# Reading the interface of a minibinder against an XRE family regulator

The target is an XRE family transcriptional regulator from Bacillota, and its sequence here may cover just one domain.

Target sequence: MKKREWLYEKRIERNLTQEDVAIQSNIKRPYYSQIELGIRRPSVKVAKQIAGVIGFDWKLFFETGCSDLEQDINVL

The site combines helices with neighboring loops. One stretch runs from target R40 and R41 through P42, S43 and V44 to K45. Another presents the aromatic W58 and F62 beside the charged K59 and E63, then continues toward the C terminus. An 89-residue minibinder meets this surface with its strands and loops.

Starting binder sequence: HSERETLLEVLRVARRLLPEVRRIARRMKARAPEGAYDAQVTVRFELRGFRARIVMDIDENLVVIIRHRGRVISIESEEALEALIRALQ

Co-folded model of the target and the binder:
């Protein structure tokens, strides 16, 4: 599993903690942490909520990292 | 078969699958613990190099992802799917 570096960077750019995003997205902080670490994929609803809080296009959760292989690529 | 004709066929297959995908999502919702927010249905199919993925969560939020030769199309709703089918006919 590859960390979602792009999500981490966008959160940091907004000066939000993982807890801030989780609360505002109406999800548990451990669940958000797993999404950012690349351990879990969000549901469509959760993807929209997170993207709305941080300010990006929620479809990025479903478009990044692969051509249908469901991989997150860790870009260094 | 042109890429346009194949894409149109893929979109029509996706549209045809939506009622069953929705039925499964509703069944999952009926059985889900309160506060479940990570449950969703994913259905995949492939046609002549086009790879399609239908994702619907238990609140019936939909995205359809279609990949072909490194390009991606994301369709965010049933209405958008219908509109795209109409545009390509």
């Amino acid at each position: 599993m590859k960390k979602r570096e792009w999500l981490y960077e966008k959160r940091i750019e907004r000066n939000l903690t993982q807890e801030d995003v989780a609360i505002q997205s109406n999800i548990k902080r451990p669940y958000y942490s797993q999404i950012e670490l690349g351990i879990r994929r969000p549901s469509v609803k959760v993807a929209k909520q997170i993207a709305g809080v941080i300010g990006f296009d929620w479809k990025l959760f479903f478009e990044t990292g692969c051509s249908d292989l469901e991989q997150d690529i860790n870009v260094l | 078969h042109s890429e346009r004709e194949t894409l149109l066929e893929v979109l029509r297959v996706a549209r045809r699958l939506l009622p069953e995908v929705r039925r499964i999502a509703r069944r999952m919702k009926a059985r889900a613990p309160e506060g479940a927010y990570d449950a969703q249905v994913t259905v995949r199919f492939e046609l002549r190099g086009f790879r399609a993925r239908i994702v619907m969560d238990i609140d019936e939020n939909l995205v359809v992802i279609i990949r072909h030769r490194g390009r991606v199309i994301s369709i965010e709703s049933e209405e958008a799917l219908e509109a795209l089918i109409r545009a390509l006919q």

All structures and binding outcomes described here are computed predictions, not measurements. Each mutant is made from and compared with the parent, meaning the best design so far.

## Strand 3 and the flanking loops

What does R to A at binder position 67 do? The arginine forms a salt bridge with target D68 and hydrogen bonds to the backbone of target F62 and E63. Predicted affinity is about the same, and the parent stays. Alanine makes no lasting contact, so those polar bonds may gain little over what water already offers.

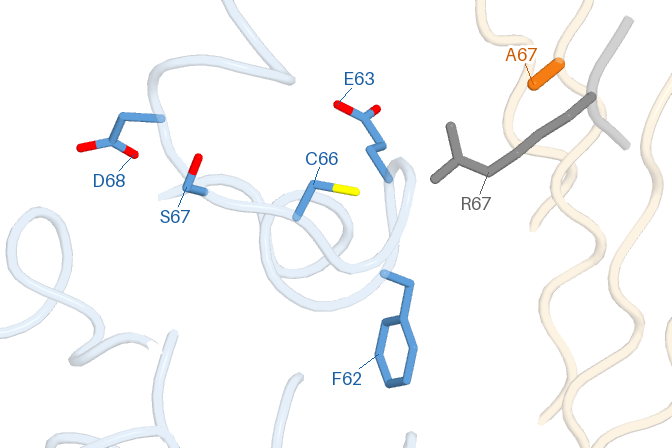
R to A at position 67 beside target F62, E63 and D68, with the old side chain gray, the new one orange and target residues blue. Throughout, dashed lines are the polar contacts of just the one model drawn; only those that persist from model to model count as bonds in the text.

How does the binder take Y to Q at position 37 with E to Q at position 76? The tyrosine lies against target I27, Y31 and V46, while the glutamate touches target W58 and pairs with K59. This mutant is predicted to bind far worse and is dropped. It has no reliable placement on the target. Losing an aromatic surface, a charge pair or both could be responsible.

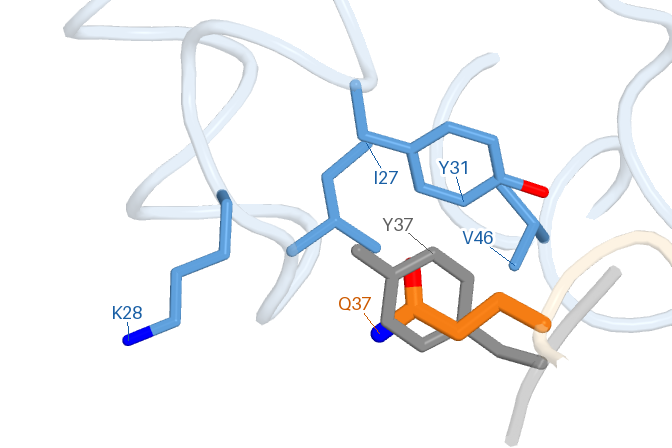
Y to Q at position 37, with target I27, K28, Y31 and V46.

What about N to V at position 61 with E to W at position 76? The asparagine rests against target V44, and the glutamate meets target W58 and K59. Predicted affinity falls steeply, so neither substitution is kept. With no dependable bound structure, the cause is unclear, but placing hydrophobic side chains near hydrophobic target residues is evidently not enough.

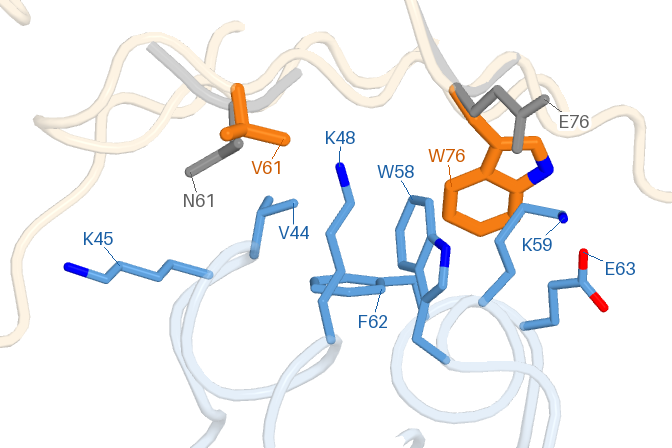
N to V at position 61 and E to W at position 76, overlaid on the parent's pose near target V44, W58 and K59.

Does it matter if V to I at position 63 accompanies I to V at position 65? Binder V63 touches target W58 and F62, and binder I65 also meets F62. The mutant is predicted to bind better and becomes the parent. Binder I63 now reaches target K59 as well as both rings, while V65 only grazes F62. The swap in effect moves one carbon along the strand, perhaps to where it fills space better, though neither substitution is tested alone.

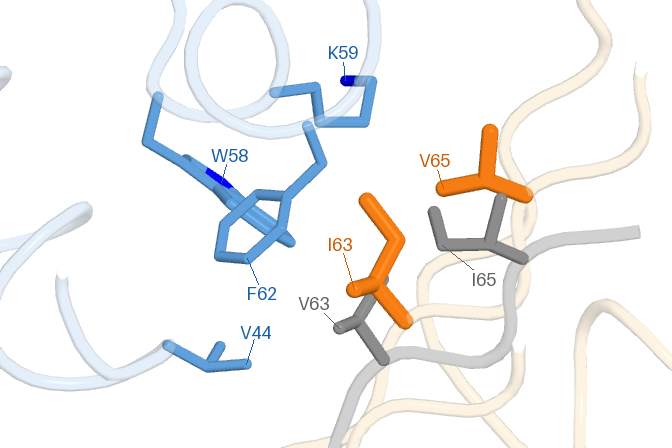
V to I at position 63 and I to V at position 65, with target V44, W58, K59 and F62.

## Strands 1 and 3

What follows from R to E at position 44 with N to R at position 61? In this parent the arginine touches target D68 and the asparagine touches target V44. Predicted affinity is lower, and the parent stands. The binder shifts: E44 hydrogen bonds to target S67, R61 meets target V44 and K45 close to K48, and binder Y37 loses target I27, K28 and Y31. Repulsion between the new arginine and the target's lysines may contribute.

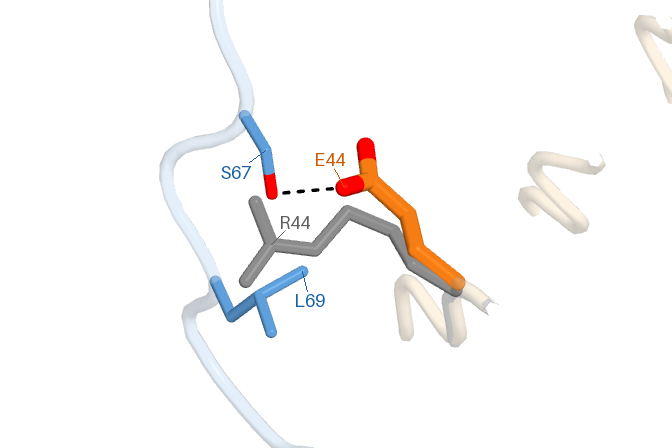
R to E at position 44 near target S67 and L69, with the parent overlaid on the mutant's pose.

Is L to I at position 62 felt at the interface? The leucine has only marginal contact with target V44 and W58. Predicted affinity hardly moves, so leucine stays. Isoleucine is just as peripheral. Side chains alternate sides along a strand, so this one probably points away from the face that positions 61 and 63 present.

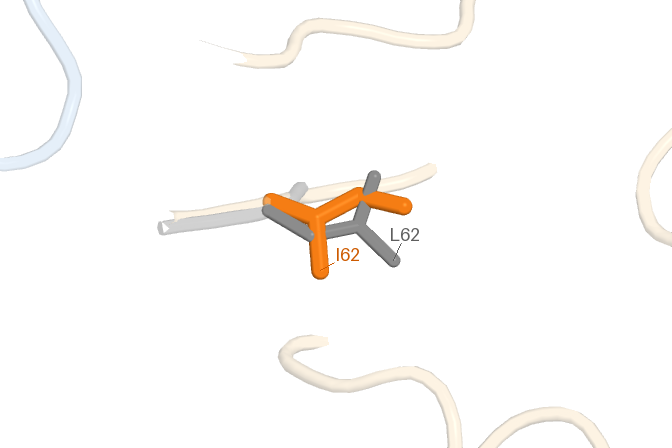
L to I at position 62, with no target residue near enough to draw.

What happens with R to H at position 44 alone, replacing the side chain that lies against target D68? The substitution is computed to be roughly neutral and is not carried forward. Histidine hydrogen bonds to target D72 instead, which suggests that the arginine's particular contact is replaceable.

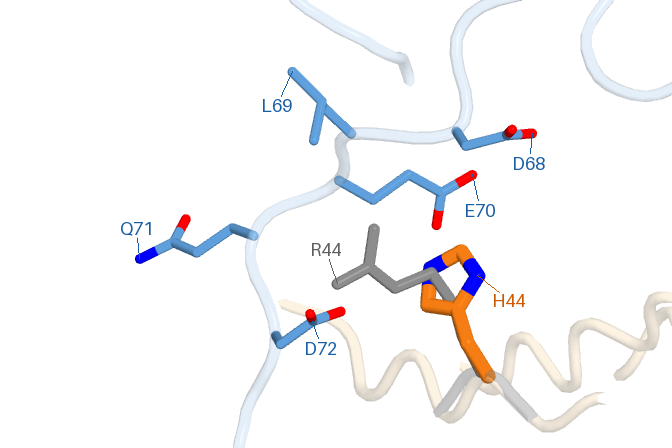
R to H at position 44, with the target stretch from D68 to D72.

How does Q to H at position 40 fare alongside E to K at position 76? The glutamine hydrogen bonds to the backbone of target P42 and V44 and touches S43, while the glutamate sits against target W58. The pair is computed to be strongly unfavorable and is discarded. No convincing complex emerges. Histidine may be unable to reproduce the amide's bonding geometry, or lysine may repel target K59.

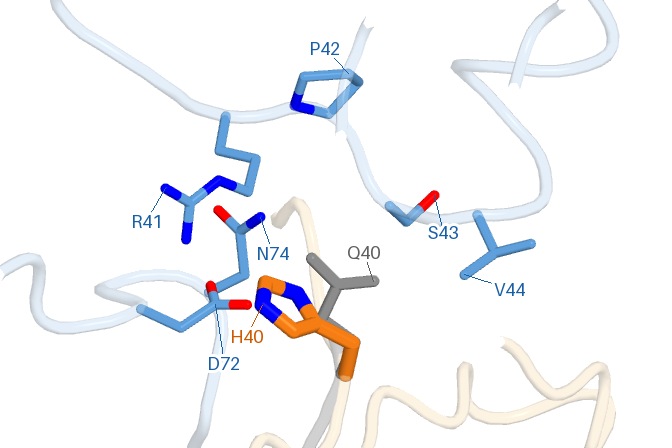
Q to H at position 40, overlaid on the parent's pose beside target P42, S43 and V44.

## The sheet opposite target R41 and F62

What comes of R to E at position 53 with E to P at position 76? The arginine hydrogen bonds to target S67 and the backbone of F62, and lies near target R41. The glutamate touches target W58. Predicted affinity rises, and both substitutions pass into the new parent. Binder E53 forms a salt bridge with target R41, and P76 rests against target W58 and K59, although binder V55 loses contact with target V44. Turning repulsion into attraction is a plausible reason, but proline's packing and rigidity could share the credit.

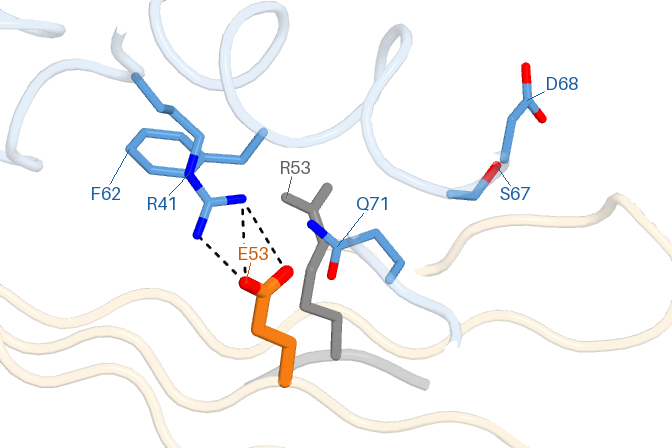
R to E at position 53, with target R41, F62 and S67.

Where does R to L at position 44 with I to T at position 63 lead? The arginine now sits near the like charge of target R41, and the isoleucine contacts target W58, K59 and F62. Predicted affinity is far lower, and the parent is retained. The mutant cannot be placed with confidence. Small, polar threonine probably suits the aromatic patch poorly, though the leucine may also be at fault.

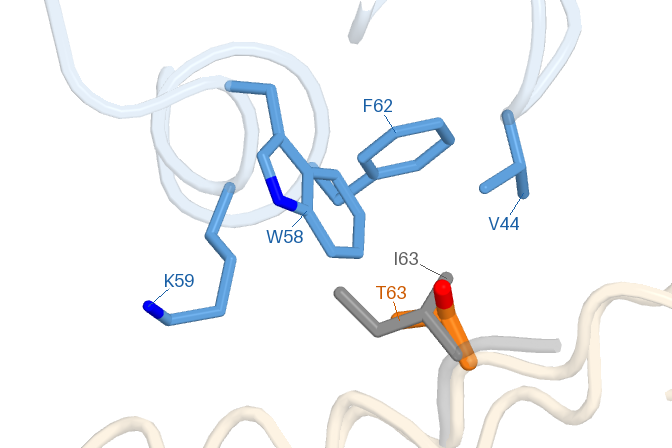
I to T at position 63, overlaid on the parent's pose among target V44, W58, K59 and F62.

Does anything change with E to A at position 46, where the glutamate has no persistent target contact? The mutant is predicted to bind about as well as the parent, which stays. Alanine finds no partner either, consistent with a position outside the interface.

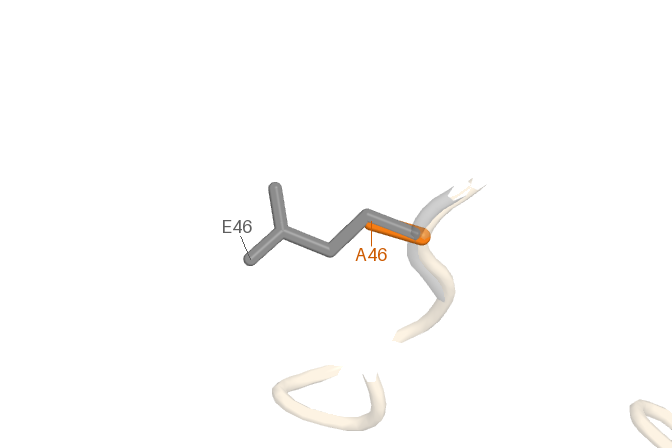
E to A at position 46, with the parent overlaid on the mutant's pose and no target residue near enough to draw.

And D to F at position 57 with R to H at position 67? Both old side chains hydrogen bond to the target's backbone, the aspartate at K45 and the arginine at F62 and E63. Predicted affinity falls sharply, and the mutant is set aside. Its bound arrangement is uncertain. Because alanine is tolerated at position 67 in an earlier parent, suspicion falls on the phenylalanine, which is bulky and cannot accept the backbone hydrogen bond.

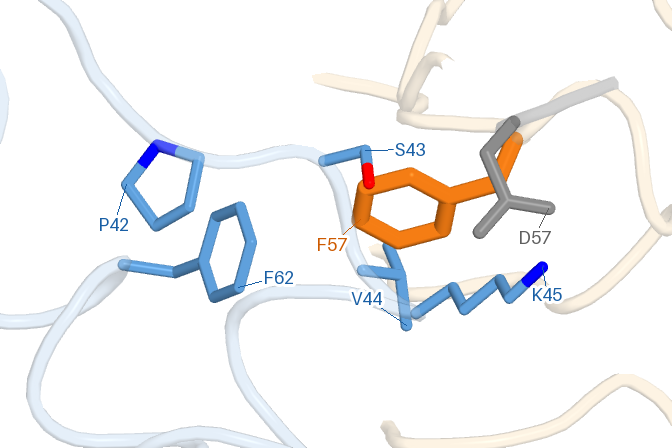
D to F at position 57, overlaid on the parent's pose near target S43, V44 and K45.

## Helix 1 and the approach to strand 1

What is the effect of I to R at position 24, a helix residue with no steady hold on the target? Predicted affinity is higher, and this mutant becomes the parent. The arginine makes no lasting target contact either, but binder D57 gains one with target S43. The contacts do not really explain the result, which may reflect an indirect effect on the binder's fold.

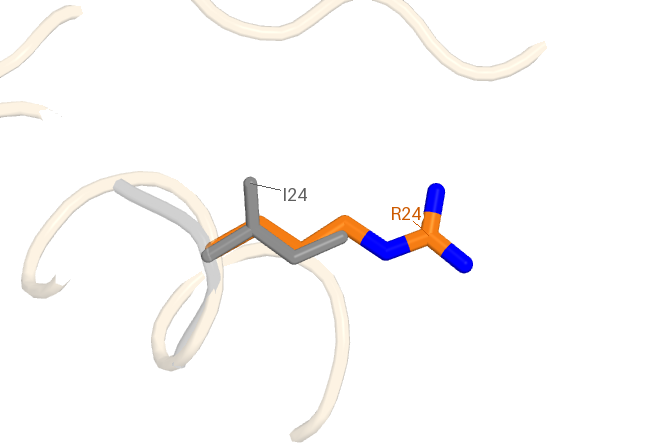
I to R at position 24, with no target residue near enough to draw.

How do A to D at position 39 and T to H at position 42 play out? The alanine just brushes target S43, and the threonine just brushes target R41 and N74. The mutant is predicted to bind worse and is not kept. Binder H42 hydrogen bonds to target R41, while D39 has no stable partner. Nearby, binder Y37 regains target I27, K28 and Y31, but binder D38 loses its hydrogen bonds to target Y31 and S43. Those lost bonds may be worth more than the contacts gained.

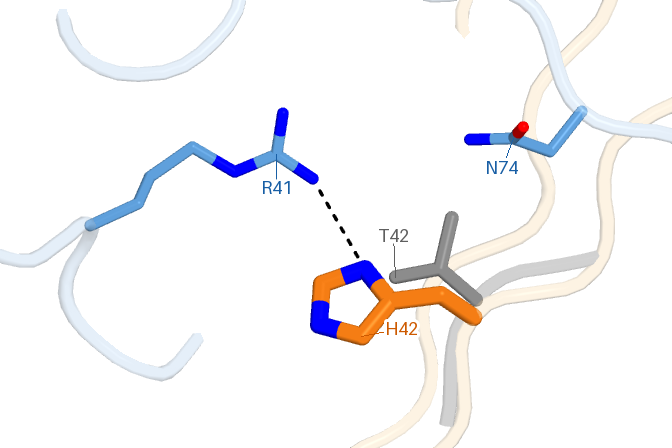
T to H at position 42, with target R41 and N74.

## Around target V44 and K45

What if R to L at position 44 comes with D to E at position 57? The arginine is near target R41, and the aspartate touches target S43 and bonds to the backbone of K45. This combination is computed to be highly unfavorable, so the parent remains. Yet L44 meets target L69 and I73, and E57 hydrogen bonds to the backbone of target V44 and K45. Binder D38 gains a salt bridge with target R40 but loses its hold on S43. The longer glutamate may disturb the fit around that serine, though the leucine's effect cannot be separated out.

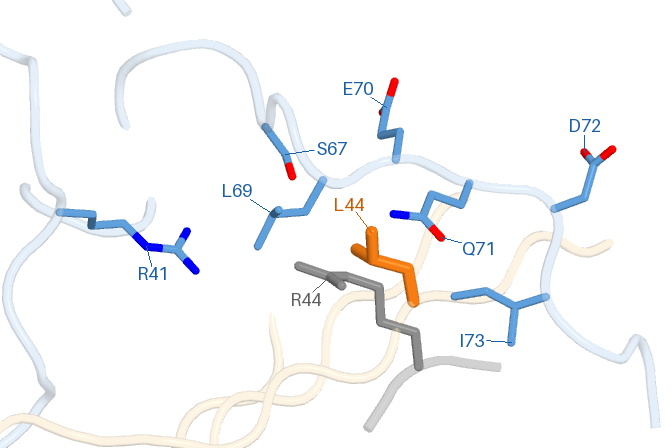
R to L at position 44, with target R41, L69 and I73.

How does the interface respond to D to K at position 57 with N to W at position 61? The aspartate engages target S43 and the K45 backbone, and the asparagine lies against target V44. Predicted affinity is much lower, and neither substitution is adopted. No trustworthy pose is found. Lysine would bring a positive charge toward target K45 and could not accept its backbone hydrogen bond, while tryptophan may be too large.

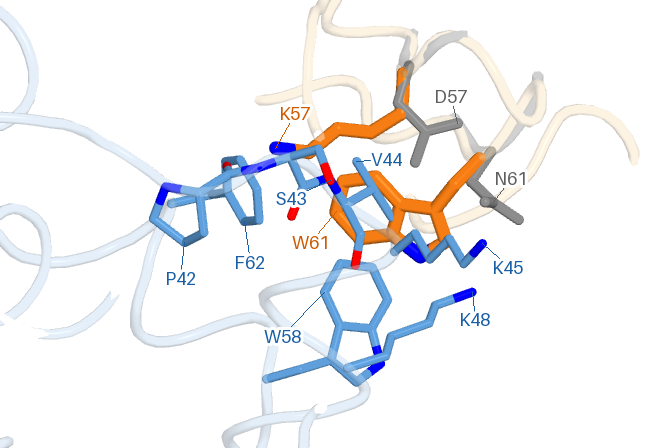
D to K at position 57 and N to W at position 61, overlaid on the parent's pose near target S43, V44, K45 and K48.

What does N to T at position 61 do by itself, where asparagine touches target V44? The mutant is predicted to bind far worse, and asparagine stays. Threonine still touches target V44, but the binder shifts and its D57 loses contact with target S43. That is little visible change for so large an effect. Perhaps asparagine's shape helps seat this region in a way that a side chain branched next to the backbone cannot.

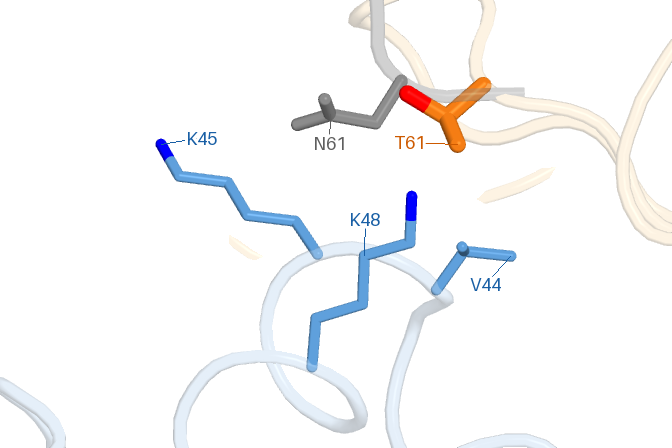
N to T at position 61, with target V44, K45 and K48.

## The whole interface

The best design carries I to R at position 24, R to E at 53, V to I at 63, I to V at 65 and E to P at 76. It is predicted to bind far better than the start, with a confidently modelled interface.

Final binder sequence: HSERETLLEVLRVARRLLPEVRRRARRMKARAPEGAYDAQVTVRFELRGFRAEIVMDIDENLIVVIRHRGRVISIPSEEALEALIRALQ

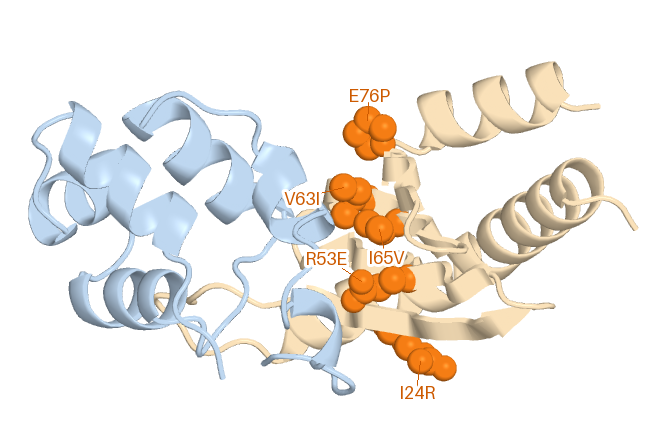
The final complex, with the target pale blue, the binder pale orange and side chains that differ from the start as orange spheres.

Along target P42 to K45, the predictions favor closely fitted polar side chains. Binder D38 hydrogen bonds to target S43 and Y31, binder Q40 and D57 bond to the target's backbone, and binder D59 pairs with target K45. Asparagine at binder position 61, against target V44, has the most direct support, since replacing it alone with threonine sharply lowers predicted affinity. The case for Q40 and D57 rests on paired substitutions.

Over target W58, K59 and F62, the predictions favor nonpolar packing, supplied by isoleucine at binder position 63 and proline at 76. Opposite target R41, they favor glutamate at binder position 53. Each of these arrives with a second substitution, so its own share is uncertain. Arginine at binder position 24 is favored for reasons the contacts leave open, and positions 44, 46, 62 and 67 each tolerate the single substitution tried there.

The predictions argue against replacing binder N61 and, less directly, against a longer, aromatic or positive side chain at 57, histidine at 40 or a small polar one at 63. They also caution against adding contacts elsewhere at the cost of the binder's fit around target S43.